The starting design is a nanobody modelled against a protein kinase domain-containing protein from Acinetobacter. All structures and effects on binding described here are computed, not measured. Both chains are numbered sequentially, without an antibody numbering scheme.

Target: MTSEELQQIQFELQTKARSLAFGRRLYRGGLGKQYYWLKVQQSEAALHSKLGFENEWNFYQSFLNHPEADFLIPYQLIDHQITVAGEQYQQGILLLNCPAHFAVSPQELSLKQIQVHLLASLDAVMHLYQCGYLHADLKAEHFVQHEGRVRLIDFEQVRRFSNVPAQSLEATPRYMAPELFHGEEKTVQTEIYALGIIWLEWLTQTRLRVGSYKDWAYLHCQRLQIQLPTQFLLFQPVLEGMLAKHKSHRFTDFEQIRSILFTVID

Starting nanobody: QVQLVESGGGLVQSGDSLRLSCTASGRIFLIFSMGWYRQAPGKRRELVADIDDDDDTDYADSVKGRFTISRDNTKDTVYLQMNSLKPEDTAVYYCNAATGSGYTDYWGKGTQVTVSS

The predicted pose of the binder on its target:
Amino acid sequence: MTSEELQQIQFELQTKARSLAFGRRLYRGGLGKQYYWLKVQQSEAALHSKLGFENEWNFYQSFLNHPEADFLIPYQLIDHQITVAGEQYQQGILLLNCPAHFAVSPQELSLKQIQVHLLASLDAVMHLYQCGYLHADLKAEHFVQHEGRVRLIDFEQVRRFSNVPAQSLEATPRYMAPELFHGEEKTVQTEIYALGIIWLEWLTQTRLRVGSYKDWAYLHCQRLQIQLPTQFLLFQPVLEGMLAKHKSHRFTDFEQIRSILFTVID
Amino acid sequence: QVQLVESGGGLVQSGDSLRLSCTASGRIFLIFSMGWYRQAPGKRRELVADIDDDDDTDYADSVKGRFTISRDNTKDTVYLQMNSLKPEDTAVYYCNAATGSGYTDYWGKGTQVTVSS
């Protein structure tokens, strides 16, 4: 997108009122038949919020001209001053608006289509991992579709598994593996667990809901039960392996899961 | 694809109430915030009310205390109860579904609300 095309977009702020204090701004705008998201950060925001934006910006920068990064949506980095809705920013991340992968109901899909749907989400995370990264904040909404492939978004928590990063934001207890409540670090097995929760909620069409952080800890560490609808019971063993409470009983890599999932329908 | 269908708009008098409904087809509400926006002639579209996937709500200052947003995930439907309507509330009201990260959204075609004095 050219600077002239970018100037034509009438961006509308989509950051919710309760989030404005963090200084992160998310704008939506159309050009032709396409919609774009512009992610920017106010310079006077809290350090933690600024570090998350910078981490994502640097992550995207490291993949410029890398066609092997098939887990990314079309994006453009803006590394100069821009004015949006009367505000000035020094950097921006421009992202194509893409349909959510898990928005379709599994009740509208055959068992084979469900297998493909799960494999596509697994492949996106596996390809990111093969590039040396953990997403570290997997949520169902972070999986999108573009050009026949599942892609990932929201890399604010992304990290190389060769680094020992500072304490991450308390993000989303819904997806946290049991060991994270005990202060352990994020690993490939915590990614596997988060993906397992995403698949569980999708296949059951039920949102896990509890009232507090302590209740989430109790749910994940003790009470979680995997009860799939009868028509989807053939996926139960793979979810049980992904959601095992103890790391010694949980699957250890994405290839293991991929191999098992391929055989579920046959 | 997700389709959002609004209903419940119409012509009412100042002080009246209306209830808008928005139903999603072919999808679930599990990962979306649902919201209502409005656009008066010659003005930008503005947020009216929003409810996220944890049922936390946000309201524009101009409607706080008069409007209430709610959702029924068993019916894939979000509601906007509009009480004590004013002529300034006259607009096309649009339903929106957006993921919490904001990089995916869907819009309805809108429903007209007209408040006469």

The nanobody's CDR1 rests on the target's Ala103, Ala140, Glu141 and Gln205 to Arg207. Aspartates in CDR2 form salt bridges with target Lys16, Arg18, Arg174, Arg207 and Arg209. CDR3 reaches from target Glu141 to Pro99, laying its Tyr103 against target Leu26, Trp37, Lys39 and Ile153.

## Mutant 1

The mutations are p.Leu30Phe, p.Ile31Leu, p.Ser101Tyr and p.Thr104Asp. In CDR1, Leu30 packs against target Gln205 to Arg207, and Ile31 against Ala140 and Glu141. In CDR3, Ser101 hydrogen-bonds to target Glu141, His142 and Asp154, while Thr104 meets Cys98 to Ala100.

Predicted affinity falls. No reliable pose emerges, and no single mutation can be blamed.

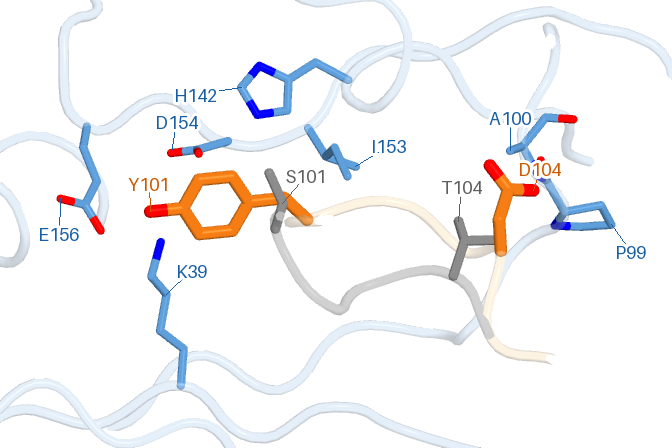
Mutations p.Ser101Tyr and p.Thr104Asp, overlaid on the earlier pose near target His142 and Pro99, with old side chains gray, new ones orange and target residues blue. These views use one predicted model apiece and draw its polar contacts as dashes; a bond that most other predictions lack is treated as absent in the text.

## Mutant 2

Here p.Tyr103Ala accompanies p.Thr104Asp, removing the ring that lies against target Trp37 and the hydroxyl that bonds to Cys98.

The pair comes out behind in the prediction. The pose shifts, with Ala103 meeting target Asn97 to Pro99 and Asp104 bonding to the Ala100 backbone. Binder Thr99 and Gly100 lose target Glu141, and Ser33 loses Lys16. Probably nothing replaces the ring's hydrophobic packing.

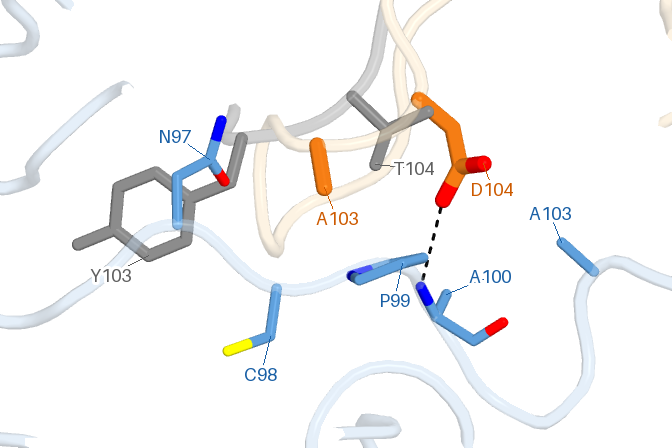
Mutations p.Tyr103Ala and p.Thr104Asp near target Asn97 to Ala100, with the old binder overlaid on the new pose.

## Mutant 3

The lone mutation p.Gly102Thr adds a branched side chain where the CDR3 backbone hydrogen-bonds to target Trp37.

Predicted affinity drops, and the placement becomes uncertain. The loop, as it sits here, may need glycine's small size or flexibility.

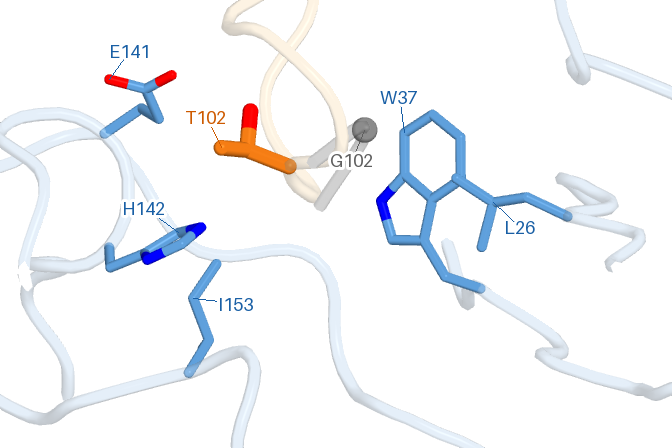
Mutation p.Gly102Thr near target Leu26, Trp37 and Ile153.

## Mutant 4

With p.Asp52Glu and p.Gly102Phe, the CDR2 acid paired with target Arg18 lengthens, and the glycine bonded to Trp37 gains a ring.

This mutant trails the starting design in the prediction and lacks a dependable pose. Crowding in CDR3 or a strained salt bridge could be responsible.

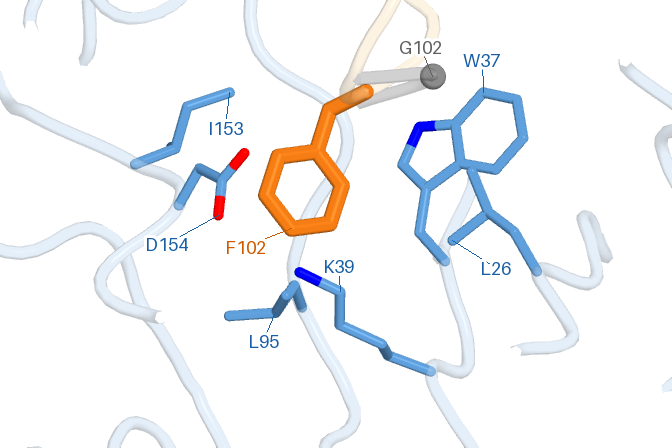
Mutation p.Gly102Phe near target Trp37, Lys39 and Leu95.

## Mutant 5

Next, p.Leu30Tyr replaces the leucine lying against target Gln205 to Arg207, while p.Gly102Thr again alters the glycine at Trp37.

Predicted affinity falls sharply, with no trustworthy pose. The loss exceeds that from p.Gly102Thr alone, suggesting that tyrosine fits the leucine's site poorly.

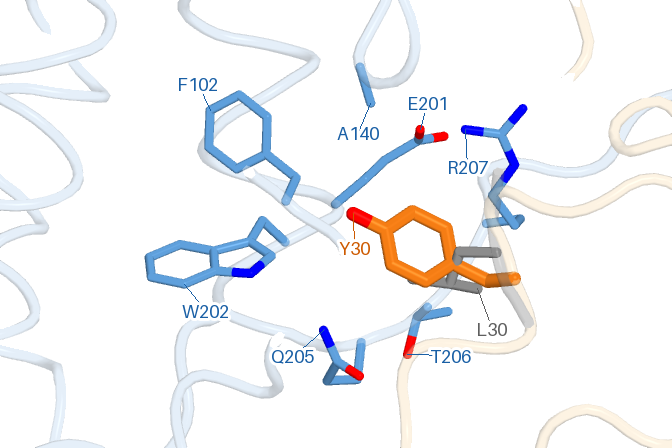
Mutation p.Leu30Tyr near target Trp202 and Gln205 to Arg207.

## Mutant 6

The mutation p.Gly100His changes a CDR3 glycine whose backbone hydrogen-bonds to target Glu141.

It comes out behind in the prediction. His100 only grazes that glutamate, and binder Ser33 loses its bond to target Lys16. The ring may push the backbone away.

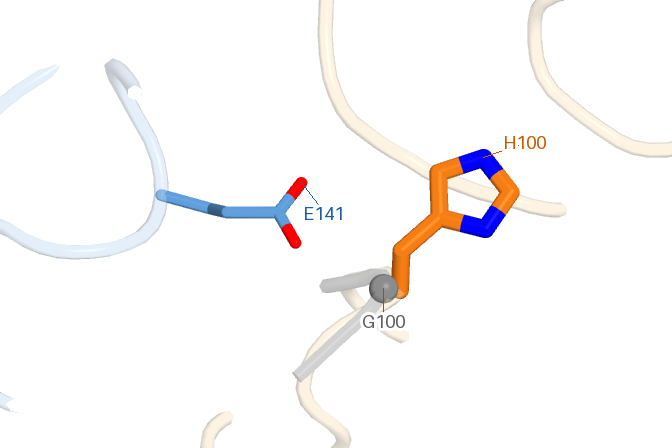
Mutation p.Gly100His beside target Glu141.

## Mutant 7

In CDR1, p.Ile28Ser replaces an isoleucine that just brushes target Ala103 and Gln205.

Predicted affinity is essentially unchanged, so the starting design remains the running best. Ser28 hydrogen-bonds to target Gln205 and pairs backbone to backbone with Ala103. These bonds may merely repay the cost of shedding water.

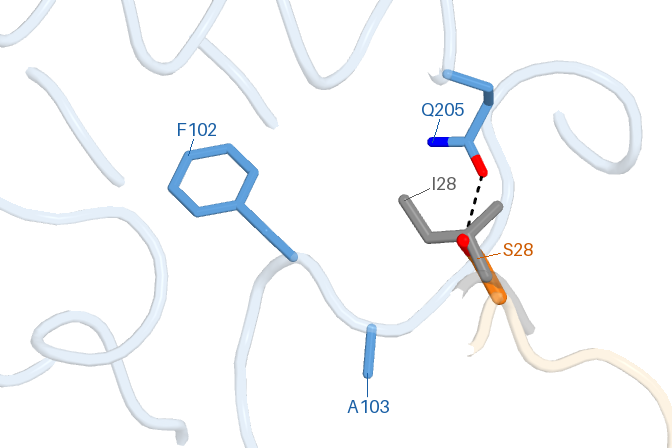
Mutation p.Ile28Ser near target Ala103 and Gln205.

## Mutant 8

This mutant combines p.Ile28Ser, p.Asp56Arg, p.Ser101Leu and p.Thr104Asp. Ile28 skims the target, and Asp56 in CDR2 has no lasting contact. Ser101 bonds to target Glu141, His142 and Asp154, and Thr104 to Cys98.

Predicted affinity rises, and all four mutations enter the running best. Leu101 packs against target Leu26 and Ile153, previously covered by binder Tyr103. Ser28 bonds to target Ala103 and Gln205, Arg56 leans on Arg18, and Asp104 bonds to the Ala100 backbone. Binder Thr99 and Gly100 release target Glu141. Burying leucine plausibly helps, although its contribution is not isolated.

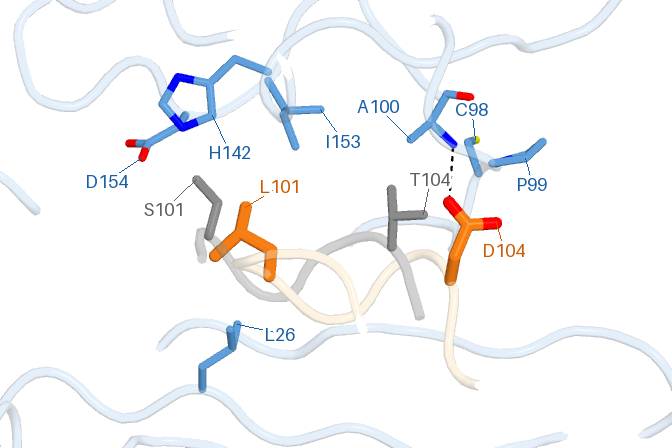
Mutations p.Ser101Leu and p.Thr104Asp near target Leu26, Ile153 and Ala100.

## Mutant 9

The mutations are p.Ser28Asn, p.Leu30Lys, p.Gly102Tyr and p.Asp104His. Ser28 bonds to target Ala103 and Gln205, and Leu30 packs against Glu201 and Gln205 to Arg207. Gly102 now only skims target Arg28, Trp37 and Asn97, while Asp104 bonds to Ala100.

The mutant comes out far behind in the prediction, without a settled pose. Lysine beside target Arg207 is one possible cause among several.

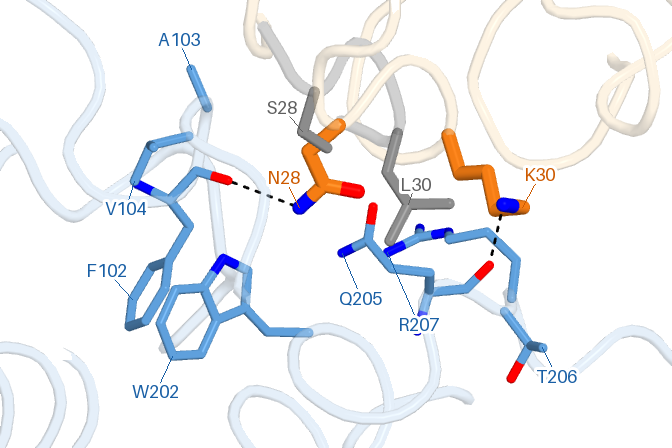
Mutations p.Ser28Asn and p.Leu30Lys near target Ala103, Gln205 and Arg207.

## Mutant 10

Here p.Leu101Val shortens the side chain on target Leu26 and Ile153, and p.Asp104His replaces the acid at Pro99 and Ala100.

Predicted affinity declines. Val101 keeps target Ile153 but loses Leu26, and His104 makes only glancing contact. Shorter reach and the lost hydrogen bond to Ala100 may both matter.

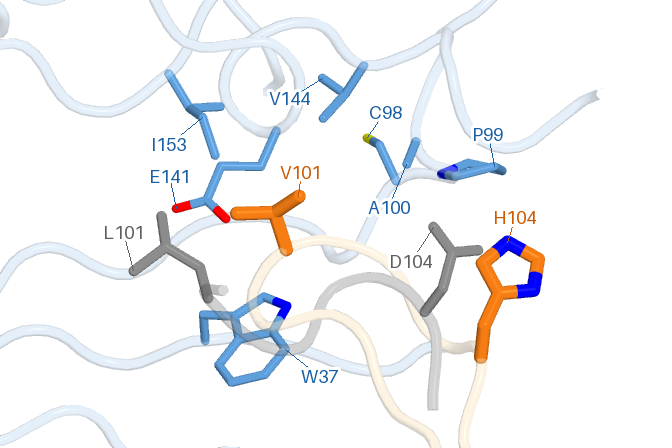
Mutations p.Leu101Val and p.Asp104His near target Ile153, Pro99 and Ala100.

## Mutant 11

Together, p.Ser28Asp and p.Leu30Asp put acids in place of the serine bonded to target Gln205 and the leucine packed against Glu201 and Arg207.

Predicted affinity falls steeply, and no convincing pose remains. Trading leucine's packing for a partly buried charge near target Glu201 is probably costly.

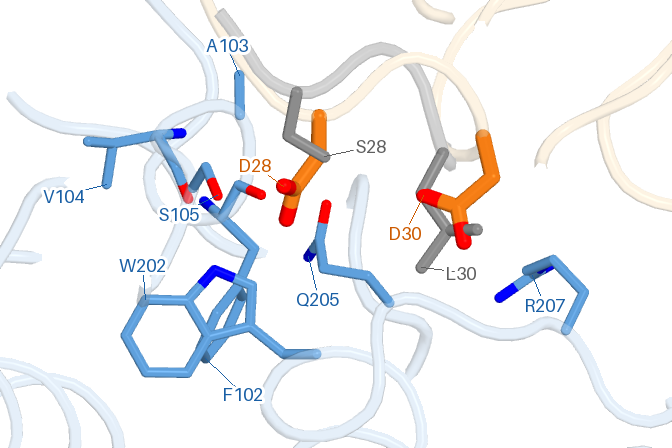
Mutations p.Ser28Asp and p.Leu30Asp, overlaid on the earlier pose near target Ala103, Gln205 and Arg207.

## Mutant 12

The mutations p.Gly26Tyr and p.Gly102His add rings to loosely engaged glycines, one in CDR1 near target Glu108 and one in CDR3 near Trp37.

The prediction puts this mutant behind the running best. Tyr26 remains peripheral, His102 packs against target Ala100 and Val144, and binder Ser28 loses its packing on target Ala103. These contacts do not clearly explain the decline.

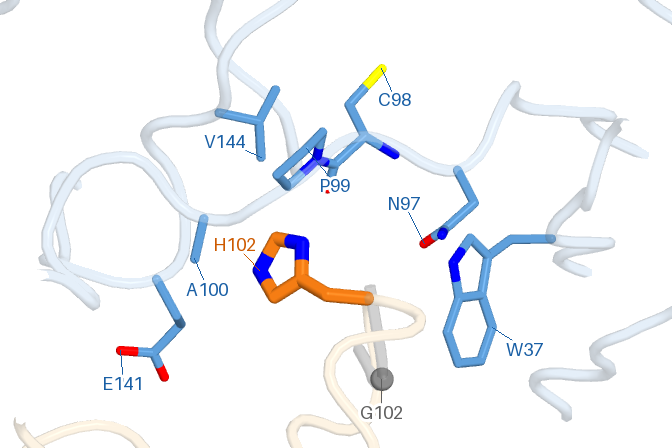
Mutation p.Gly102His near target Trp37, Ala100 and Val144.

## Mutant 13

Now p.Tyr103Ala is made alone. The tyrosine currently packs against target Trp37, Asn97, Cys98 and Ile153, with a backbone bond to Asn97.

The mutant comes out ahead in the prediction and becomes the running best. Ala103 keeps that bond, pairs with the backbone of target Cys98 and touches Pro99. Unlike in mutant 2, binder Leu101 is present to cover the hydrophobic patch, so losing the ring may simply let the backbones approach.

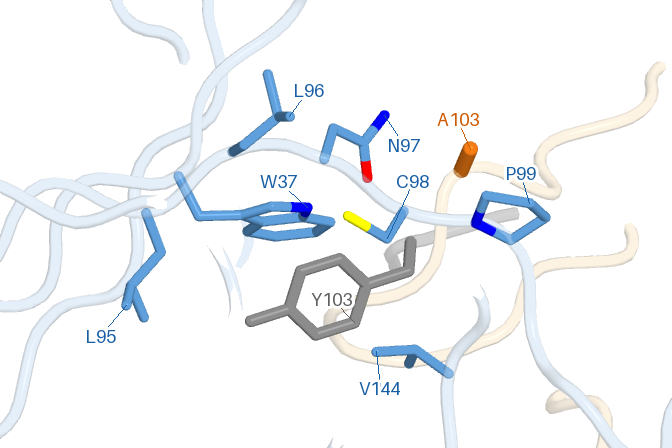
Mutation p.Tyr103Ala near target Trp37 and Asn97 to Pro99.

## Mutant 14

In CDR3, p.Thr99Ile replaces a threonine resting on target Ala100, and p.Gly102Thr changes the glycine brushing Trp37, Asn97 and Cys98.

Predicted affinity rises markedly, and both mutations join the running best. Ile99 packs against target Glu141. Thr102 packs against target Ala100 and makes a backbone bond to Trp37, while binder Leu101 gains target Lys39. The remodelled loop may now have room for the threonine that fared poorly in mutant 3, though the two mutations' effects cannot be separated.

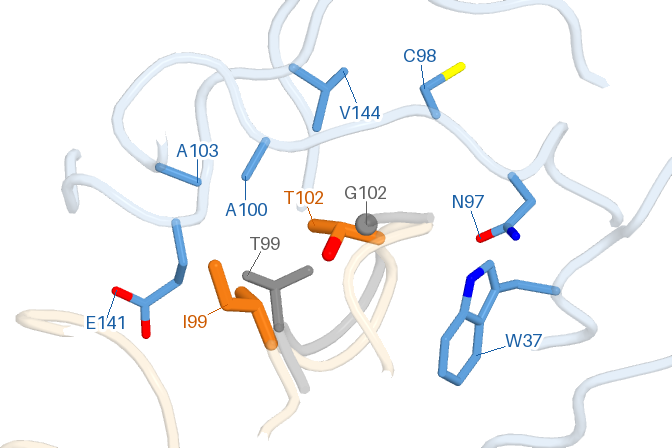
Mutations p.Thr99Ile and p.Gly102Thr near target Trp37, Ala100 and Glu141.

## Mutant 15

With p.Asp50Gln and p.Asp104Ile, the binder gives up a CDR2 acid paired with target Lys16 and Arg18, and the CDR3 acid bonded to Ala100.

This pair lands far behind in the prediction, with no reliable pose. Glutamine cannot form salt bridges, and isoleucine's side chain cannot hydrogen-bond, so either loss could contribute.

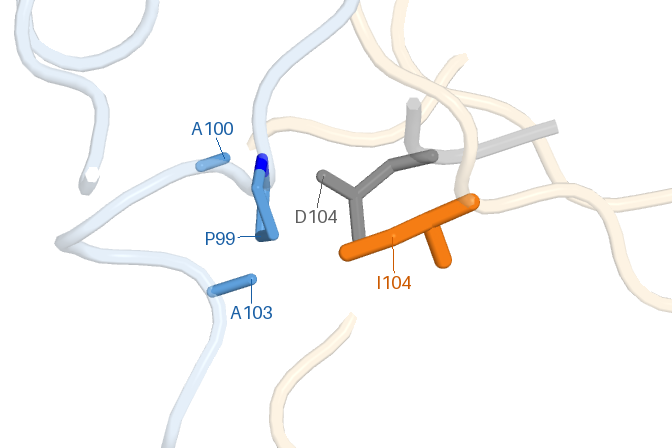
Mutation p.Asp104Ile near target Pro99 and Ala100.

## Mutant 16

The mutation p.Phe32Ser removes a CDR1 ring that packs against target Ala103.

Predicted affinity falls heavily. Ser32 finds no stable partner, the pose shifts, and binder Ser28 loses target Ala103, Ser105 and Gln205. Binder Arg71 also ends up near the like-charged target Arg209. The ring probably holds CDR1 in register.

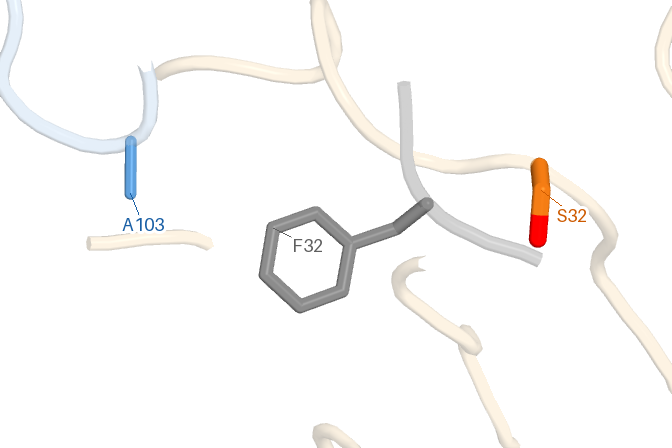
Mutation p.Phe32Ser beside target Ala103.

## What the target favors

The best design overall is mutant 14, far ahead of the start in the prediction and with a confidently modelled interface. It carries p.Ile28Ser, p.Asp56Arg, p.Thr99Ile, p.Ser101Leu, p.Gly102Thr, p.Tyr103Ala and p.Thr104Asp.

Final nanobody: QVQLVESGGGLVQSGDSLRLSCTASGRSFLIFSMGWYRQAPGKRRELVADIDDDDRTDYADSVKGRFTISRDNTKDTVYLQMNSLKPEDTAVYYCNAAIGLTADDYWGKGTQVTVSS

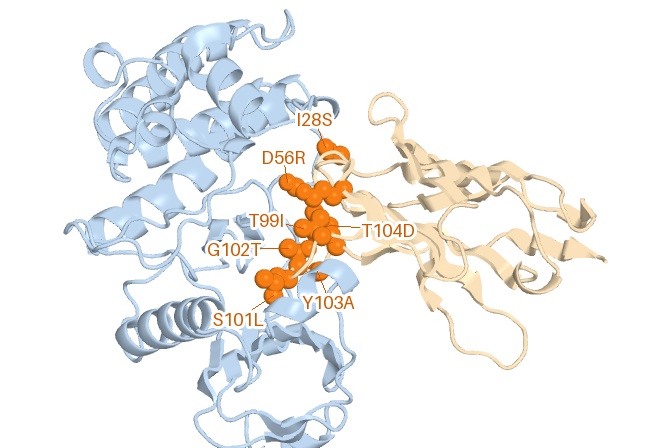
The final complex, with the target pale blue, the binder pale orange and side chains that differ from the start as orange spheres.

In CDR1, the predictions favor hydrophobic packing: Phe32 on target Ala103, Leu30 along Gln205 to Arg207, and Ile31 by Ala140. Phe32 has the most direct support, while Ser28 is neutral by itself. In CDR2, the modelled interface pairs aspartates at 50, 52 to 55 and 58 with the target's lysine and arginines.

In CDR3, the predictions favor leucine at 101 for the patch around target Leu26, Trp37 and Ile153. With that in place, they favor a small Ala103 beside target Asn97 and Cys98, and Ile99 together with Thr102. Asp104 supplies a hydrogen bond to the target's Ala100 backbone, and Asp105 a salt bridge to its Arg28.

The changes to avoid are serine at binder position 32 and histidine at 100. Charges or rings at 30, rings at 102 and loss of the acid at 50 also look unfavorable, though each appears only in combination. Above all, the predictions favor treating CDR3 as a unit, since mutations that fall behind in one version of the loop can come out ahead in another.